# Substitutions in a nanobody against a Frondihabitans kinase

The target was a kinase from Frondihabitans, possibly a single domain of it, and the binder was a 116-residue nanobody. All structures and outcomes here were computed, so they reflect predictions rather than measured affinities.

Target sequence: MAQVAIIVNGTPDPRKTEIARALGILLGCPVLDPSVVQEAITKQTGPVAPREAVRTLGVETVWRTAGLIEAGVIVDATLTADDAETVRAGIATAGAPRVVEVWCGPDGGALDITPLVEVDDVATVDMDALVQQISALFV

Starting design: QLQLVESGGGLVQAGGSMRLSCAASGSISGFNSGWHRQAPGKQRELVAAIGDGETYYDDSVKGRFTISRDNTKNTVYLQMNSLKVEDTAVYYCARPVFVGPWVTYWGQGTQVTVSS

This is the structural model for those sequences.
């Protein structure tokens, strides 16, 4: 069961993905990406699988995978308020880890259902400062 | 107990190359490793990091520095090419571990000085 999870959330942006990758390396956590799962499903089913169902399944699969991991995980995601119930259920499925959201998008767009760390500018992130902020929430 | 020992630093002319090593007292397989640096009067910053099959580089070193590892020697390397004066810093090897809180194990550091 995962002890901690870090949701790196925001609009699609290669720099957000690089932040998530860097956090994974710096904190020693695997990075899980629901879109990778969704893409694998779509590759096999084509358009006959409804998009919303595939999206939900991708998110659920990531949290079930987190439930198999004893340490921490990073979830690199593009989640909105519409995903909040799926994420809450996923957190429970993972064994109710302590969760922090790192928000990499415009103000007001975060899930905001767990403690939140905001990234002002994905292009100029001080990764050492970010790691310190996140780590302080898990003391 | 885990020990990380950096070596390979020194004085080099701008445009030159240098290779840093970080020897670990135990296995590095299954762990992530990184190189950070701290220039005089500045905060420590990430330079490069390596996990299982993936690498990450700060934009300031992309294309010039290469992180690698040898699991049989329990050693992580940083190859630094096309060195610039602004690369002058103490370079630290790092291993992040979650032990209830997050703890990063650091080496003692090795000085790299790039002269013009």
């Amino acid at each position: 069961m995962a002890q901690v999870a870090i949701i790196v959330n925001g609009t699609p942006d290669p720099r957000k993905t690089e932040i998530a990758r860097a956090l994974g390396i710096l904190l020693g956590c695997p990075v899980l990406d629901p879109s990778v799962v969704q893409e694998a499903i779509t590759k096999q089913t084509g358009p006959v699988a409804p998009r919303e169902a595939v999206r939900t399944l991708g998110v659920e699969t990531v949290w079930r995978t987190a439930g198999l991991i004893e340490a921490g995980v990073i979830v690199d995601a593009t989640l909105t308020a519409d995903d909040a119930e799926t994420v809450r259920a996923g957190i429970a499925t993972a064994g109710a880890p302590r969760v922090v959201e790192v928000w990499c998008g415009p103000d007001g767009g975060a899930l905001d259902i767990t403690p939140l760390v905001e990234v002002d500018d994905v292009a100029t992130v001080d990764m050492d400062a970010l790691v310190q902020q996140i780590s302080a929430l898990f003391v | 107990q885990l020990q990380l020992v950096e070596s390979g630093g020194g004085l080099v002319q701008a445009g030159g190359s240098m290779r840093l090593s970080c020897a670990a007292s135990g296995s590095i397989s299954g762990f992530n490793s990184g190189w950070h640096r701290q220039a005089p009067g500045k905060q420590r910053e990430l330079v490069a990091a390596i996990g299982d099959g993936e690498t990450y580089y700060d934009d300031s070193v992309k294309g010039r520095f290469t992180i690698s590892r040898d699991n049989t020697k329990n050693t992580v390397y940083l190859q630094m090419n096309s060195l610039k004066v602004e690369d002058t810093a103490v370079y630290y090897c790092a291993r992040p571990v979650f032990v209830g809180p997050w703890v990063t194990y650091w080496g003692q550091g090795t000085q790299v000085t790039v002269s013009s």

Numbering ran sequentially along each chain, without an antibody scheme. In the starting model, the nanobody sat against the target helix running through E18 to L27. Binder N32 in CDR1 and A49, E54, T55 and Y56 in CDR2 lined that helix. In CDR3, P96 met its end, while F98 and W102 reached toward target V4. The framework also took part, with H36 and the backbones of E45 and L46 hydrogen-bonding to target D128.

## 1. Y56A

Binder Y56, in CDR2, lay against target E18 and A22. Cutting it back to alanine was predicted to impair binding severely. No reliable pose emerged, suggesting that a methyl group could not replace the ring's broad contact with the helix.

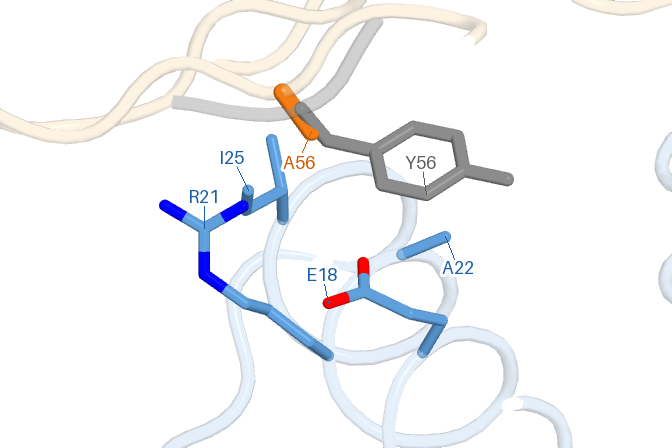
Y56A, with the old side chain gray, the new one orange, and target E18, R21, A22 and I25 blue. The close-ups each come from a single predicted structure, whose polar contacts are dashed; the description keeps to bonds found in a majority of the models.

## 2. E54W

Binder E54, also in CDR2, rested on target R21 and formed a salt bridge with it. Relative to the start, E54W was expected to be very detrimental to binding. The variant could not be placed with confidence. The indole's bulk, the lost charge or both may have been responsible.

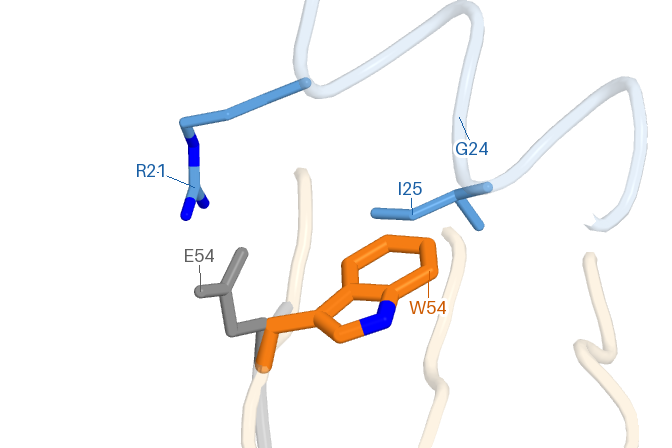
E54W laid onto the earlier design's pose, with target R21, G24 and I25.

## 3. N32I

In CDR1, N32 hydrogen-bonded to the backbone of target G24 and touched target I25 and G28. With N32I, predicted association was strongly disfavored, and the start remained the best design so far. The binding geometry became uncertain, perhaps because isoleucine offers no polar group to the exposed backbone.

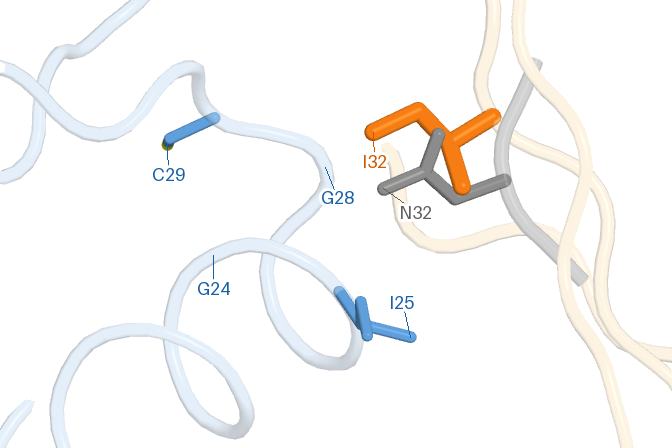
N32I beside target G24, I25, G28 and C29.

## 4. W102F

Binder W102, in CDR3, occupied a hydrophobic patch formed by target V4, L27, C29 and F138. W102F was predicted to improve binding and was carried forward. Phenylalanine kept those partners and added target I6 and S135. The smaller, wholly nonpolar ring seemed to fit the patch more closely.

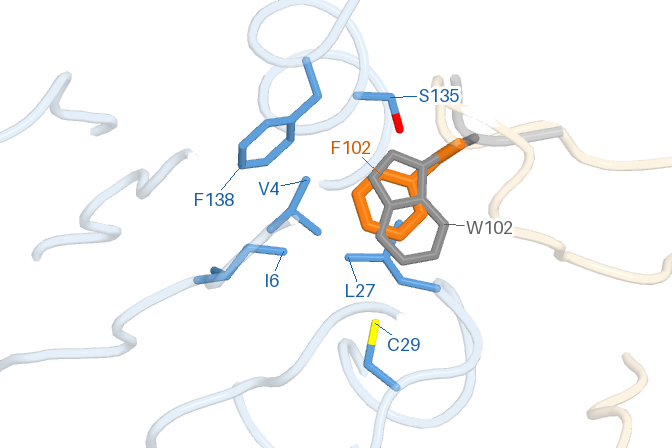
W102F among target V4, I6, L27, C29, S135 and F138.

## 5. A49P

The methyl group of binder A49, in CDR2, sat against target I25. A49P was computed to be highly detrimental to binding compared with the best design so far. Modelling gave no dependable complex. Proline removes a backbone hydrogen-bond donor and restricts the chain, which may have distorted CDR2.

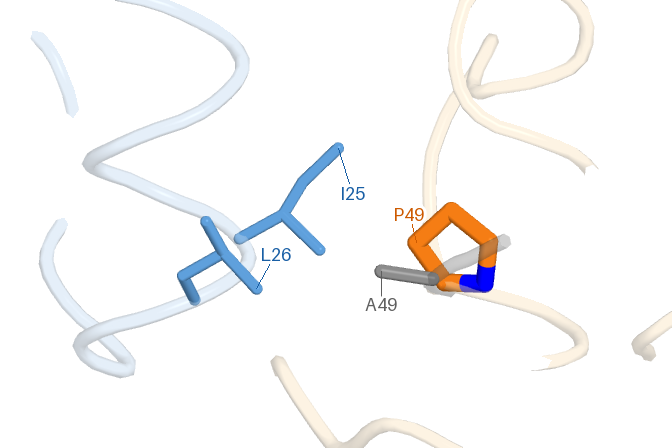
A49P with target I25 and L26.

## 6. N32Q

Binder N32 now hydrogen-bonded to the backbones of target G24 and I25, and also leaned on I25. For the binder carrying N32Q, predicted association was disfavored. Glutamine touched target I25 and G28 but made neither bond, and the pose shifted. Binder F31 gained target G28, C29 and P30, while binder L46 lost target L26 and D128, and binder E54 stopped packing against target R21. The extra methylene probably put the amide out of register.

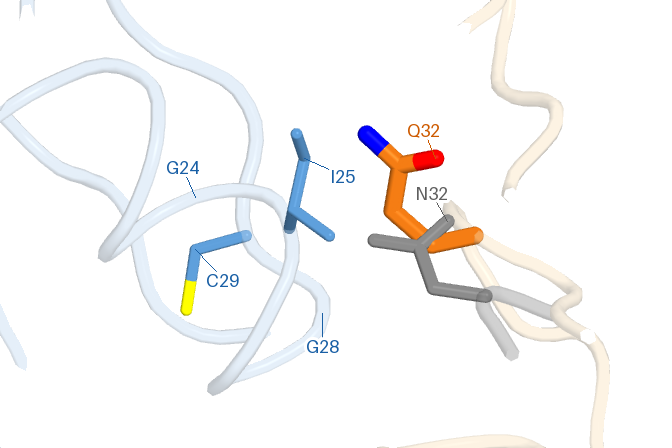
N32Q near target G24, I25, G28 and C29.

## 7. P101F

Binder P101, in CDR3, only grazed target F138. P101F was expected to strengthen binding, and it joined W102F. The new ring merely brushed target F138 and V139, while binder L46 traded its backbone bond to target D128 for contact with target M127. These small changes did not clearly explain the gain.

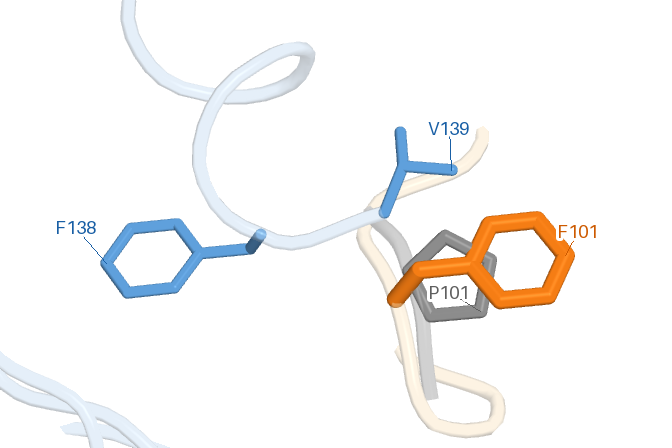
P101F with target F138 and V139.

## 8. Y56E

At this step, binder Y56 rested on target A22. Y56E was predicted to be very harmful to binding relative to the best design so far. Glutamate formed a salt bridge with target R21 but sat near the like charge of target E18, and binder L46 swapped target M127 for D128 again. Together with Y56A, this suggested that losing the ring was costly, with repulsion a possible added penalty.

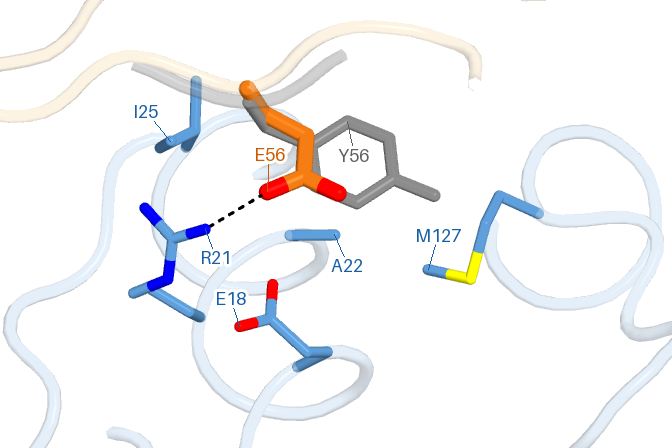
Y56E with target E18, R21, A22, I25 and M127.

## 9. F102Y

Binder F102 contacted target V4, I6, L27, C29 and F138. With F102Y, computed association was strongly disfavored. Tyrosine retained only L27, and binder F98 lost target Q3. The hydroxyl was probably too polar, or added too much length, for this hydrophobic patch.

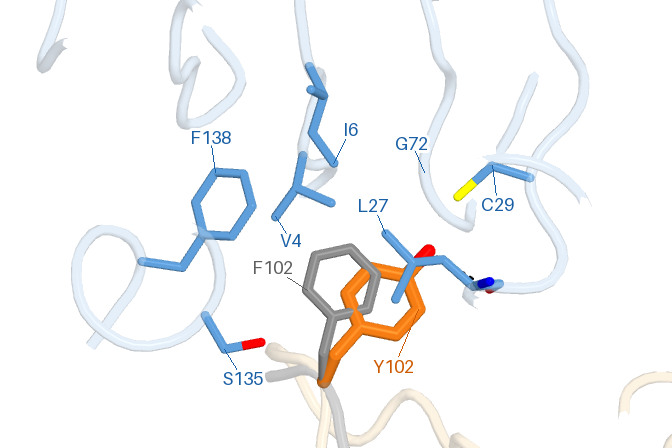
F102Y among target V4, I6, L27, C29, G72, S135 and F138.

## 10. G53S

Binder G53, in CDR2, had no consistent contact with the target. G53S was predicted to improve binding and was kept alongside P101F and W102F. Serine found no stable partner either, and binder E54 lost its salt bridge to target R21. The contacts did not account for the result, though replacing glycine may have steadied the loop.

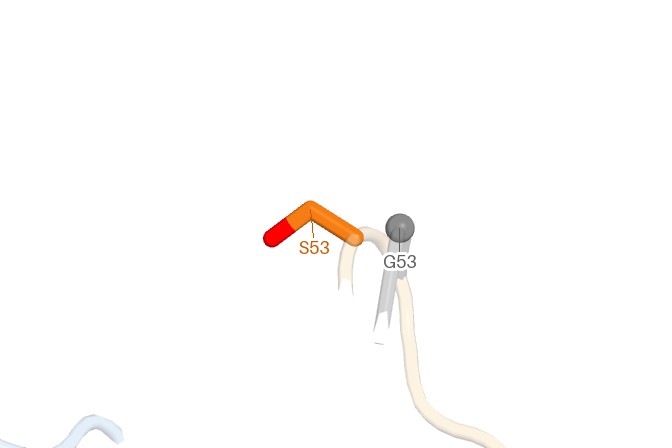
G53S, with no target residue close enough to draw.

## 11. S33V

In CDR1, S33 made only glancing contact with target I25. S33V was expected to be strongly detrimental to binding relative to the best design so far. Valine made no lasting target contact. So small a loss hardly explained the drop, and the branched, nonpolar side chain may instead have disturbed the binder's own structure.

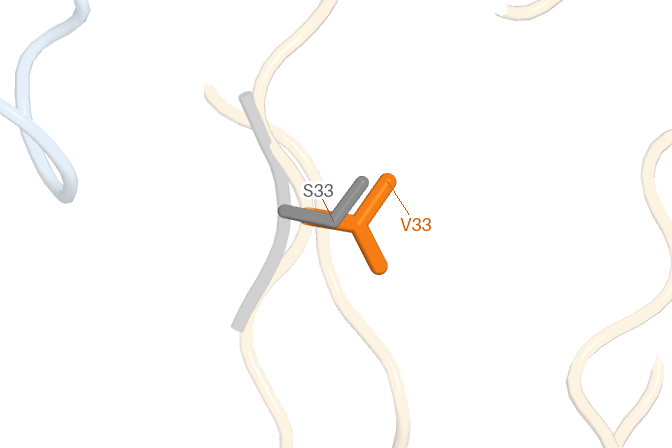
S33V, with no target residue near enough to be shown.

## 12. F102V

The ring of binder F102 still lay among target V4, I6, L27, C29 and F138. For the F102V variant, modelled association was heavily disfavored. No trustworthy pose was obtained. Valine is hydrophobic, but it was presumably too short to span the patch.

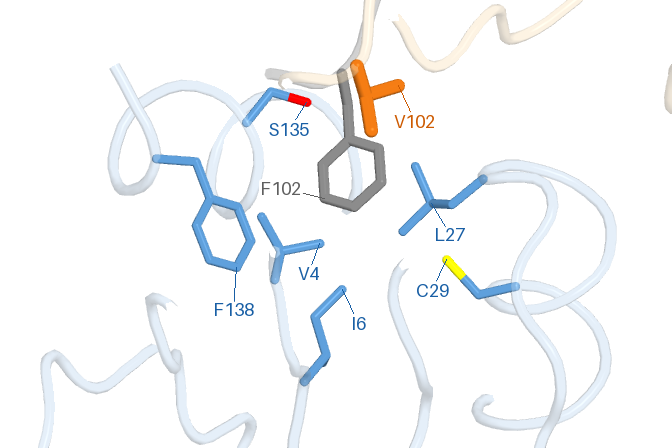
F102V with target V4, I6, L27, C29, S135 and F138.

## 13. F101L

In the best design so far, binder F101 lay against target V139. F101L was predicted to weaken binding. Leucine only skimmed target F138, although binder F102 picked up target S135. The aromatic ring may have reached the target's C-terminal end better than either leucine or proline.

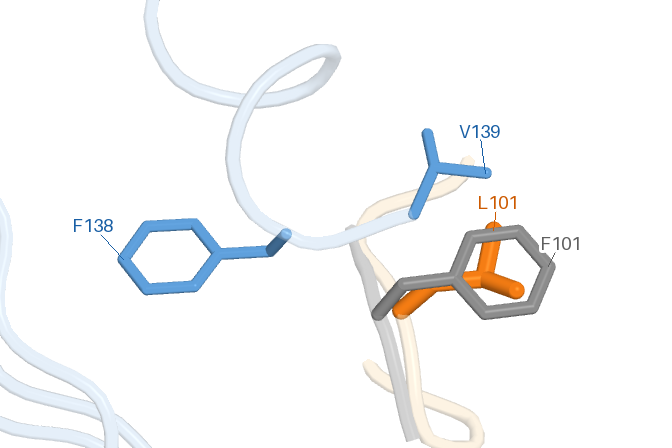
F101L beside target F138 and V139.

## 14. F102W

This substitution restored the starting tryptophan where binder F102 touched target V4, I6, L27, C29 and F138. It was computed to be very detrimental to binding. Tryptophan kept all those partners and added a hydrogen bond to the backbone of target L27, but binder F98 lost target A71. The direction agreed with step 4. Local contacts did not explain the large penalty, though the bigger ring may have displaced the rest of CDR3.

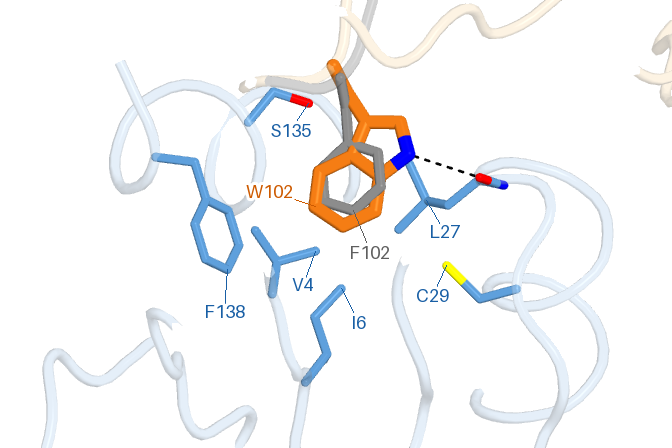
F102W among target V4, I6, L27, C29, S135 and F138.

## 15. P96V

Binder P96, in CDR3, covered target L26, L27 and G28 at the end of the helix. With P96V, predicted association was disfavored. Valine kept only L27. Binder H36 lost its bond to target D128 and binder F98 lost target A71, while gains included a restored salt bridge from binder E54 to target R21. Proline's rigid ring probably helped seat CDR3.

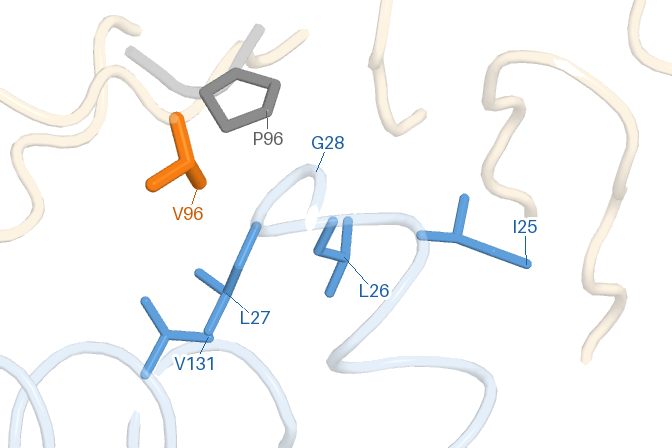
P96V with target I25, L26, L27, G28 and V131.

## 16. A49E

Binder A49 still sat on target I25. A49E was expected to impair binding greatly and was not kept. The model settled on no convincing arrangement. A long, charged side chain likely suited this nonpolar spot poorly, and together with A49P this pointed to a need for a small residue with an ordinary backbone.

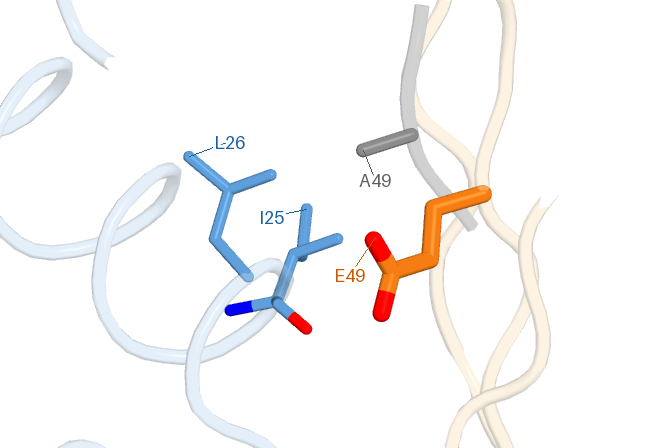
A49E beside target I25 and L26.

## The best design and what the target wants

The best design overall was G53S/P101F/W102F, which was predicted to bind far better than the start and had a confidently modelled interface.

Final design: QLQLVESGGGLVQAGGSMRLSCAASGSISGFNSGWHRQAPGKQRELVAAIGDSETYYDDSVKGRFTISRDNTKNTVYLQMNSLKVEDTAVYYCARPVFVGFFVTYWGQGTQVTVSS

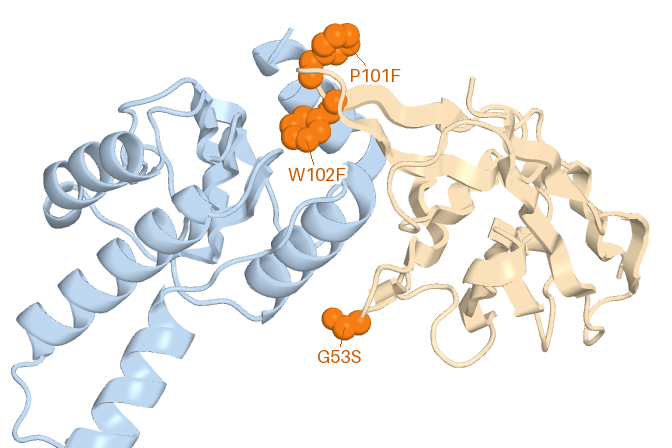
The whole final complex, with the target pale blue, the binder pale orange and the G53S/P101F/W102F side chains as orange spheres.

In CDR3, the predictions favored phenylalanine at binder position 102, filling the patch of target V4, I6, L27, C29 and F138. The larger, smaller and more polar alternatives tried all fared much worse. The predictions also favored phenylalanine at 101, against target V139, and proline at 96, over the end of the helix.

Along that helix, the preferred binder residues were asparagine at 32 to bond with the target backbone, a small alanine at 49 against target I25, and tyrosine at 56 over target A22. Glutamate at 54 outranked tryptophan, although its salt bridge appeared dispensable. Serine was favored at 33 and 53 despite little or no target contact.

Other positions contributed to the final model but were never varied. Binder H36 and R44 engaged target D128, binder L46 and F98 supplied nonpolar packing, and binder T55 and G100 made backbone hydrogen bonds to target R21 and R98, respectively.

The predictions argued against proline or negative charge at binder position 49, losing the ring at 56, a longer amide at 32, and branched nonpolar residues at 32 or 33. A new hydrogen bond or salt bridge did not appear to make up for a poorer fit against this largely hydrophobic site.